The starting design is a nanobody that sits against a helical face of a DUF2383 domain-containing protein from an unclassified member of the Planctomycetota. All structures and binding outcomes described here come from a structure prediction model, not from experiment.

Target sequence: MDAARDPAGSPPRDLARAHRSLVVDMKLALLSEIGARAIYNHLGRHAHDAELESMLGRLNQEGAEVVVRLQDLIRGLGGRPRRTSFRRRAMARILARASRVIGLRPVLRVCLNAEETVERWYGEYHLFLMRLGDRERARTCTELAEIKHLHAQALSAWIQNLPSR

Starting nanobody: QVQLQESGGGLVQAGDSLRLSCAASGRINSNDIMGWFRQAPGKEREFVAASLGVTVYADSVKGRFTISRNNAKNTVYLQMNSLKPEDTAVYYCVASAGSLVMFALGESPSNYWGQGTQVTVSS

Modelled complex:
């Protein structure tokens, strides 16, 4: 119904609410990044395949840089970013252990879905920040999106090459 | 693909409460936003509330409306208390795979919209 009826421009009086929504949004993305890194760490430490271990290690290390940059974005926009999340790290440990029962493929698909989700979010943060004229932070969001895109490609390729289990 | 079906609208008196429900048929994952917009006669569509791990509200309804979500049933609810004639509108359920910031602006290209349910609040 209204998917094709986009209002011309954002109303100026809603900018404060939109700004608060962006900070909330980025905090949710940060939780996703923290969780994904924890999963990659636990899966990598117990991987039986050297290529898988290497890929997960790279994703974890690059994810650490994403976390720092995202924390800087949140802080610069007036938010208070969390440093870590015990709940997400605990969930990651449980999910990694569950992979021994349910297989690696479902767990890697969870990670893939998360990477694709935050990739889209970073792209939309770019669009919003450009409307505010914040070109530097918009560029940062584009760079984060590209990292997530490459992570999604690596996961997808590995999932496609997994034996049926 | 995703179809959203609102229910619970109707005619009520000022001060009354009303609960809207929206069930999604189709694939909605737990990382998708579900929320509500409304459009009063002769006015532009406006954001009401959204749920994505956290809840966000328009200033005009904060404290009176509560959004809640049951991911197992792919259902979102809007509890509307202390209704005013100004709340009269068609209420739309919306789902999106996009960001919360663009959802709140009503501009996400990934939005799926319900058909709407009428809420009328008489004096």
């Amino acid at each position: 119904m209204d998917a094709a009826r986009d209002p011309a421009g954002s109303p100026p009086r809603d900018l404060a609410r939109a700004h608060r929504s962006l900070v909330v949004d980025m905090k949710l993305a940060l939780l996703s990044e923290i969780g994904a890194r924890a999963i990659y760490n636990h899966l990598g430490r117990h991987a039986h395949d050297a290529e898988l271990e290497s890929m997960l290690g790279r994703l974890n290390q690059e994810g650490a840089e994403v976390v720092v940059r995202l924390q800087d974005l949140i802080r610069g926009l007036g938010g208070r970013p969390r440093r870590t999340s015990f709940r997400r790290r605990a969930m990651a440990r449980i999910l990694a252990r569950a992979s021994r029962v349910i297989g690696l493929r479902p767990v890697l698909r969870v990670c893939l879905n998360a990477e694709e989700t935050v990739e889209r979010w970073y792209g939309e943060y770019h669009l919003f920040l450009m409307r505010l004229g914040d070109r530097e932070r918009a560029r940062t969001c584009t760079e984060l999106a590209e990292i997530k895109h490459l992570h999604a490609q690596a996961l997808s390729a590995w999932i496609q090459n997994l034996p049926s289990r | 693909q995703v179809q959203l079906q609102e229910s619970g609208g109707g005619l009520v008196q000022a001060g009354d409460s009303l609960r809207l429900s929206c069930a999604a048929s189709g694939r909605i994952n737990s990382n998708d936003i579900m929320g509500w917009f409304r459009q009063a006669p002769g006015k532009e569509r406006e954001f009401v509330a959204a749920s994505l791990g956290v809840t966000v509200y328009a200033d005009s309804v904060k404290g009176r409306f509560t959004i809640s979500r049951n991911n197992a049933k792919n259902t979102v609810y809007l509890q509307m208390n202390s209704l005013k004639p100004e709340d009269t509108a068609v209420y739309y359920c919306v789902a999106s795979a996009g960001s919360l910031v663009m959802f709140a602006l009503g501009e996400s290209p990934s939005n799926y919209w319900g058909q709407g349910t009428q809420v009328t609040v008489s004096s």

Numbering is sequential along each chain, with no antibody scheme applied. In CDR3, the backbones of A97 and G98 hydrogen bond to target R120 and W121, S99 bonds to target E124, and the backbones of L100 and V101 bond to target D25. Binder V101, M102 and L105 gather around target F128, and binder E107 pairs with target R131. From CDR2, L52 and V54 rest on target L28, while D59 pairs with target R20. Binder F47 and A104 meet target R17. Each mutant is made from, and compared with, the best design so far, called the parent sequence.

The first mutant, N29R, changes a CDR1 asparagine with no lasting target contact. It ranks better and becomes the parent sequence. The arginine only grazes target N113, so its longer reach may help, but so light a contact explains little.

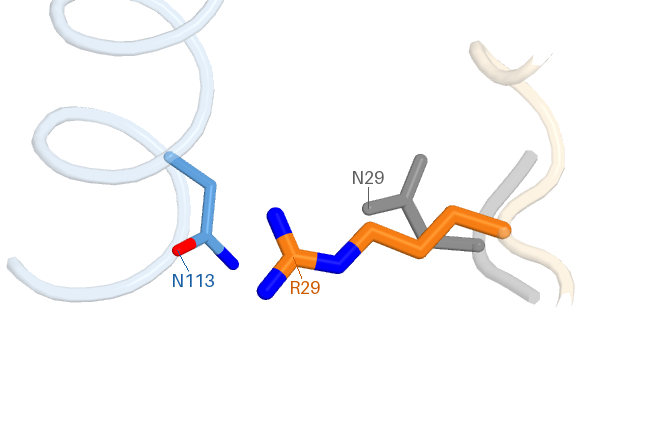
N29R beside target N113, with the old side chain in gray, the new one in orange and the target in blue. Dashes in these pictures mark polar contacts in a single prediction; the discussion ignores those that don't recur across predictions.

L105R replaces a CDR3 leucine that lies against target D14, A18 and F128 in the parent sequence. The mutant is predicted to bind far more weakly and is dropped. The model cannot place it reliably, plausibly because a charged group is a poor substitute for leucine against the nonpolar alanine and phenylalanine.

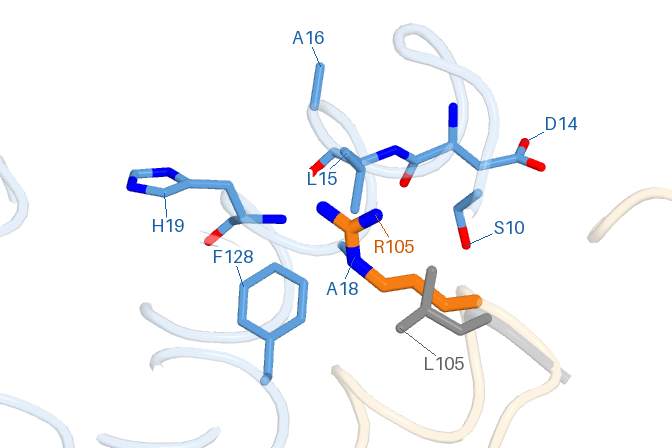
L105R laid onto the parent pose, near target D14, A18 and F128.

A97L enlarges the CDR3 alanine whose backbone bonds to target R120. The modelled interaction gets much weaker, and the alanine stays. No dependable pose emerges, so the contacts cannot say why leucine fares badly in this particular sequence.

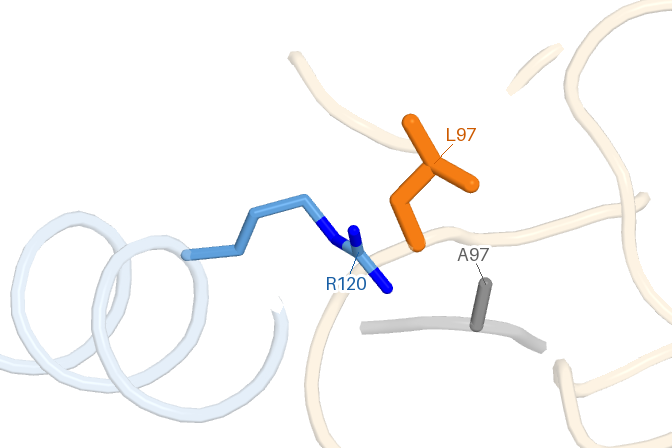
A97L beside target R120.

S110P puts proline in place of a CDR3 serine that does not steadily touch the target. This mutation is predicted to be very harmful and is discarded. The binding mode becomes uncertain. Proline restricts the backbone and removes an amide hydrogen, so it may act by distorting the loop.

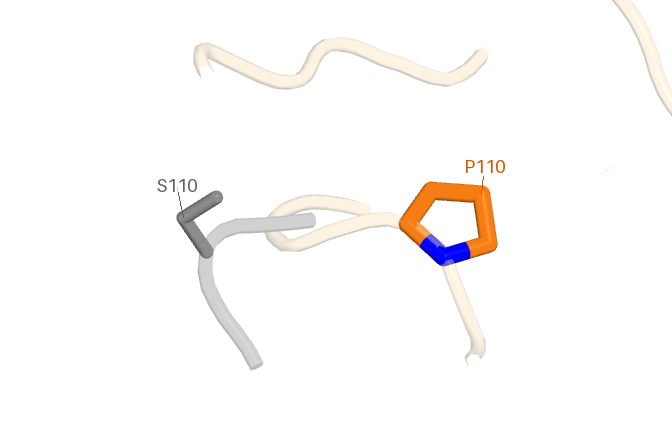
S110P laid onto the parent pose, with no target residue near enough to draw.

G98I adds a branched side chain where the CDR3 backbone bonds to target W121. The mutant ranks far worse and is not kept. It finds no settled position on the target, perhaps because this close approach requires the small size or backbone freedom of glycine.

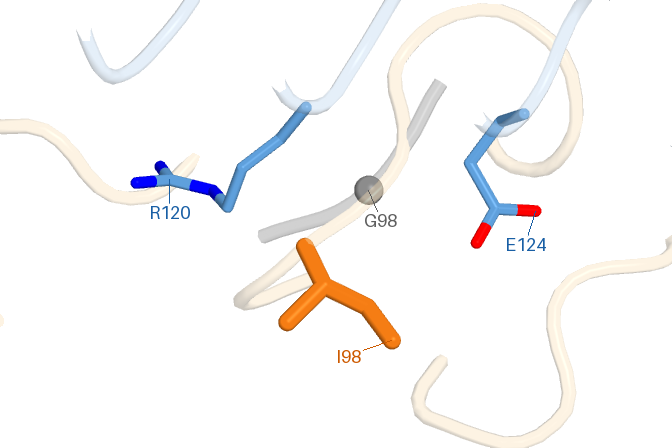
G98I with target R120 and E124.

G98D + L100F + E107Y changes that same glycine, a CDR3 leucine resting on target S21, V24 and D25, and the glutamate paired with target R131. Predicted binding is much weaker, so the parent sequence stands. No clear pose remains. An aspartate near target E124, a bulkier ring and the loss of a charge pair could each contribute, but their effects cannot be separated.

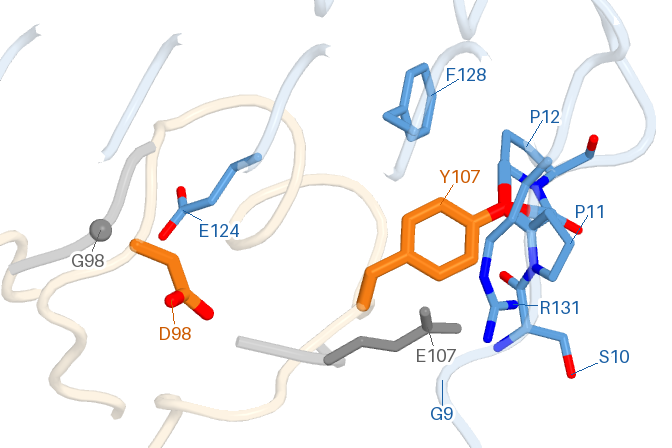
G98D and E107Y, with target residues including E124, F128 and R131.

V101Y alters the CDR3 valine that nestles among target A18, L22, Y125 and F128 while its backbone bonds to target D25. The change is predicted to be strongly harmful, and valine is retained. The model gives no trustworthy placement. Tyrosine is probably too large for this hydrophobic niche.

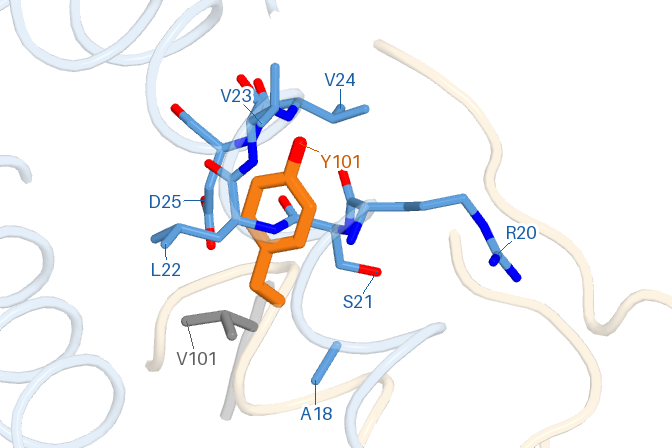
V101Y laid onto the parent pose, near target A18, S21, L22 and D25.

G98Y places an aromatic ring on the glycine that bonds to target W121. It ranks far below the parent sequence and is set aside. The pose is again unresolved, as with isoleucine and the mutant containing aspartate, which suggests that the position has little tolerance for a side chain.

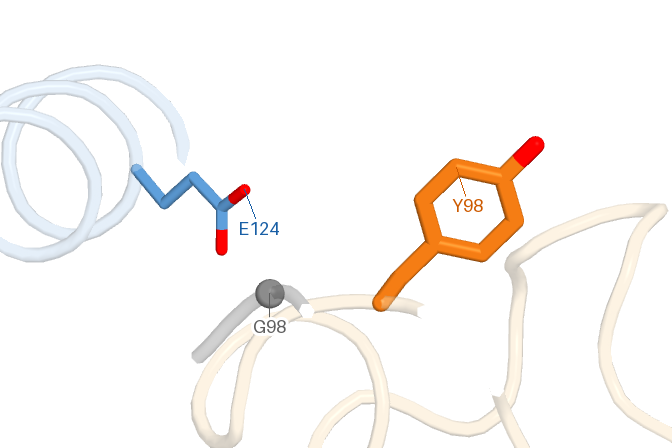
G98Y beside target E124.

S99M replaces the CDR3 serine that fits against target W121, E124 and Y125 and bonds to the glutamate through both backbone and side chain. The modelled interaction weakens sharply, and serine stays. No firm pose is found. Methionine lacks the hydroxyl and needs more room, a likely double cost at this site.

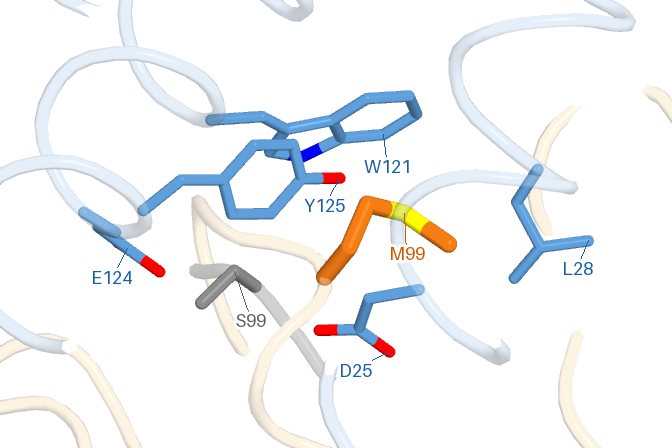
S99M among target D25, L28, W121, E124 and Y125.

D32N neutralizes a CDR1 aspartate that has no persistent contact with the target. The mutant is predicted to bind far more tightly and becomes the parent sequence, now carrying N29R + D32N. The asparagine makes no stable contact either, although binder D59 gains a salt bridge to target R17. Removing the charge may improve the loop conformation or the overall electrostatics, but the contacts alone do not explain so large a gain.

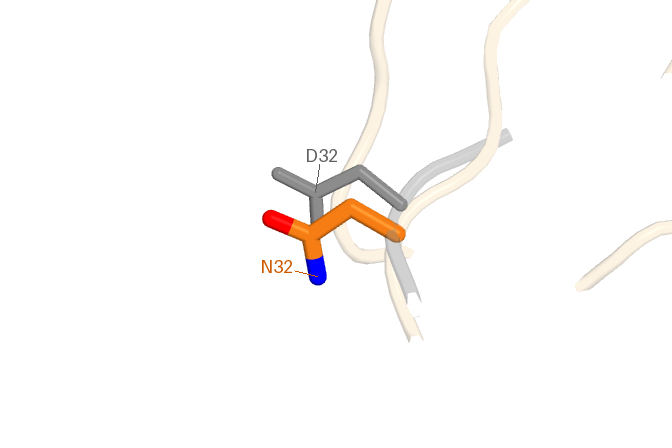
D32N, with no target residue near enough to draw.

A97L + A104Q + N111D changes three CDR3 residues, of which only A97, through its backbone bond to target R120, steadily touches the target in the current parent sequence. The combination is predicted to be helpful, and all three mutations are carried forward. Binder L97 now lies against target R120, while Q104 and D111 of the binder make no lasting contact. Binder R27 also comes near target R120, bringing two positive charges together. No single mutation can take the credit. Because A97L alone ranked far worse earlier, its effect appears to depend on D32N, on its two companions, or on both.

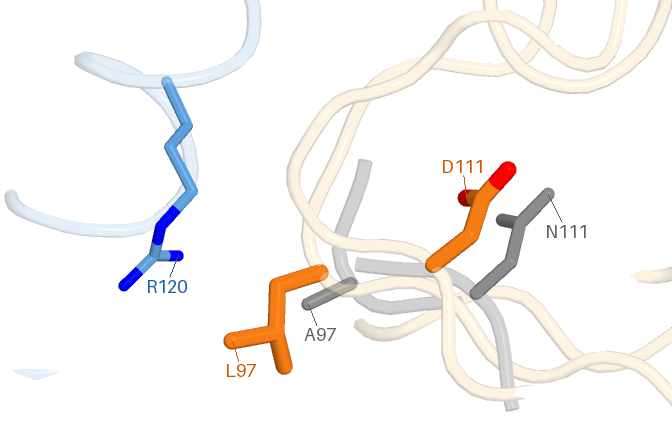
A97L and N111D with target R120.

L97F exchanges the leucine lying on target R120 for an aromatic residue. The mutation is predicted to be harmless, ranking about the same, and the parent sequence keeps leucine. Phenylalanine also rests on target R120 and restores the backbone bond, while binder R27 is no longer close to that arginine. Either hydrophobic side chain seems able to cover it in this background.

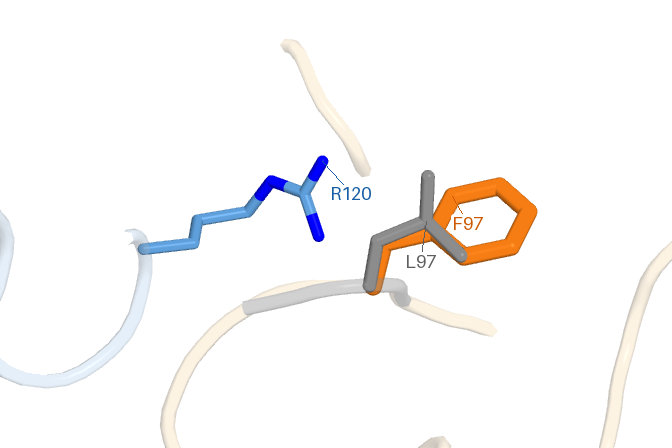
L97F beside target R120.

D59N + L97Y + S99D alters a CDR2 aspartate that by now has no regular target contact, the leucine on target R120, and the serine bonded to target E124. This mutant ranks far worse and is rejected, with no reliable pose to inspect. S99D is a natural suspect, since it sets a negative charge beside target E124 and methionine also fared badly here, but the other mutations may share the blame.

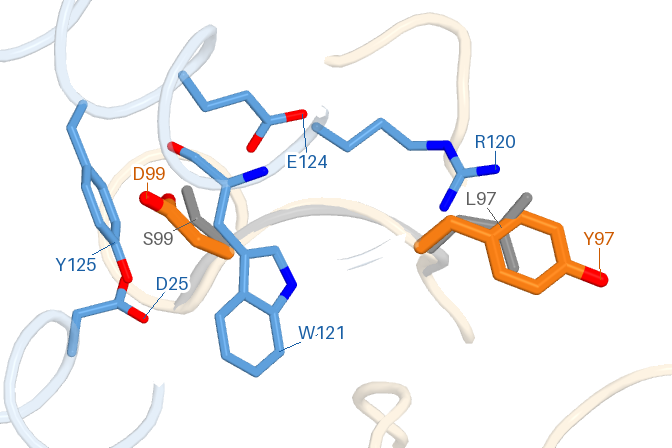
L97Y and S99D laid onto the parent pose, near target R120, W121, E124 and Y125.

V101G removes the side chain that now sits against target L22, D25 and F128. Much weaker binding is predicted, and valine remains. The nanobody has no well-defined placement, probably because glycine empties the niche and loosens the backbone that bonds to target D25. Together with V101Y, this points to a need for a medium-sized nonpolar residue.

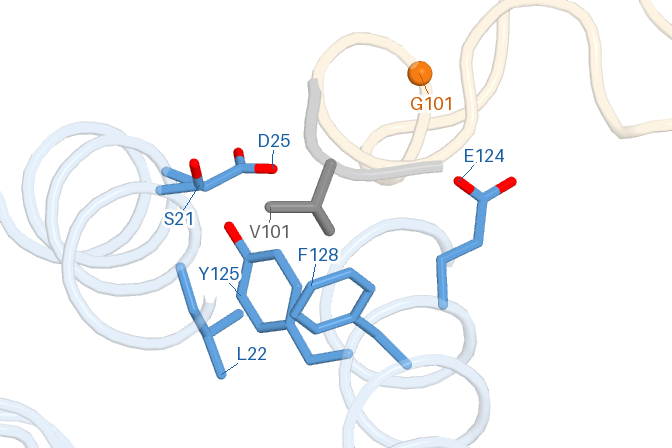
V101G laid onto the parent pose, near target L22, D25, Y125 and F128.

R27Y + L52M + L97W changes the CDR1 arginine near target R120, the CDR2 leucine on target L28 and W121, and the CDR3 leucine on target R120. The modelled interaction gets weaker, and the parent sequence is unchanged. Binder W97 lies against target R120 and bonds to it through the backbone, Y27 finds no steady partner, and M52 keeps only target W121. Binder V54 also loses target L28, and binder N31 loses its hydrogen bonds to target N113 and T117. These losses may outweigh any relief of charge repulsion, though the responsible mutation cannot be singled out.

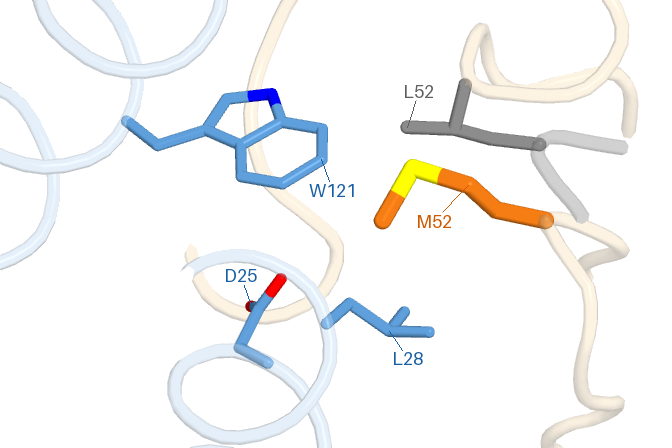
L52M with target D25, L28 and W121.

The best design overall carries N29R + D32N + A97L + A104Q + N111D. It ranks far better than the starting design, and its interface is predicted with confidence.

Final nanobody: QVQLQESGGGLVQAGDSLRLSCAASGRIRSNNIMGWFRQAPGKEREFVAASLGVTVYADSVKGRFTISRNNAKNTVYLQMNSLKPEDTAVYYCVASLGSLVMFQLGESPSDYWGQGTQVTVSS

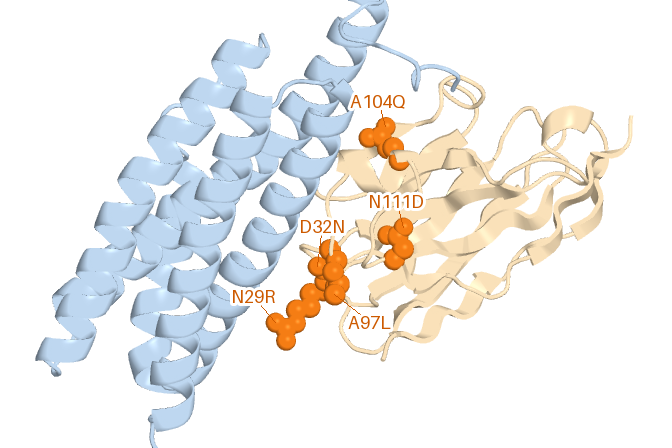
The final complex, with the target in pale blue, the nanobody in pale orange and the side chains that differ from the start as orange spheres.

Against this target, the predictions favor an intact CDR3 core: glycine at 98 against target W121, a small hydrogen-bonding serine at 99 for target E124, and the backbone of 100 and 101 bonded to target D25. They favor a compact valine at 101 and nonpolar side chains at 102 and 105 around target F128. Position 97 accepts leucine or phenylalanine against target R120, given a suitable surrounding sequence. In CDR1, arginine is preferred at 29, and neutral asparagine is strongly preferred to aspartate at 32.

The best design also holds binder L52 and V54 on target L28, binder N31 on target N113 and T117, binder E107 on target R131 and binder S108 on target E124, although none of these is tested alone. The predictions disfavor bulk at 98 or 99, a much larger or smaller residue at 101, a positive charge at 105 and proline at 110.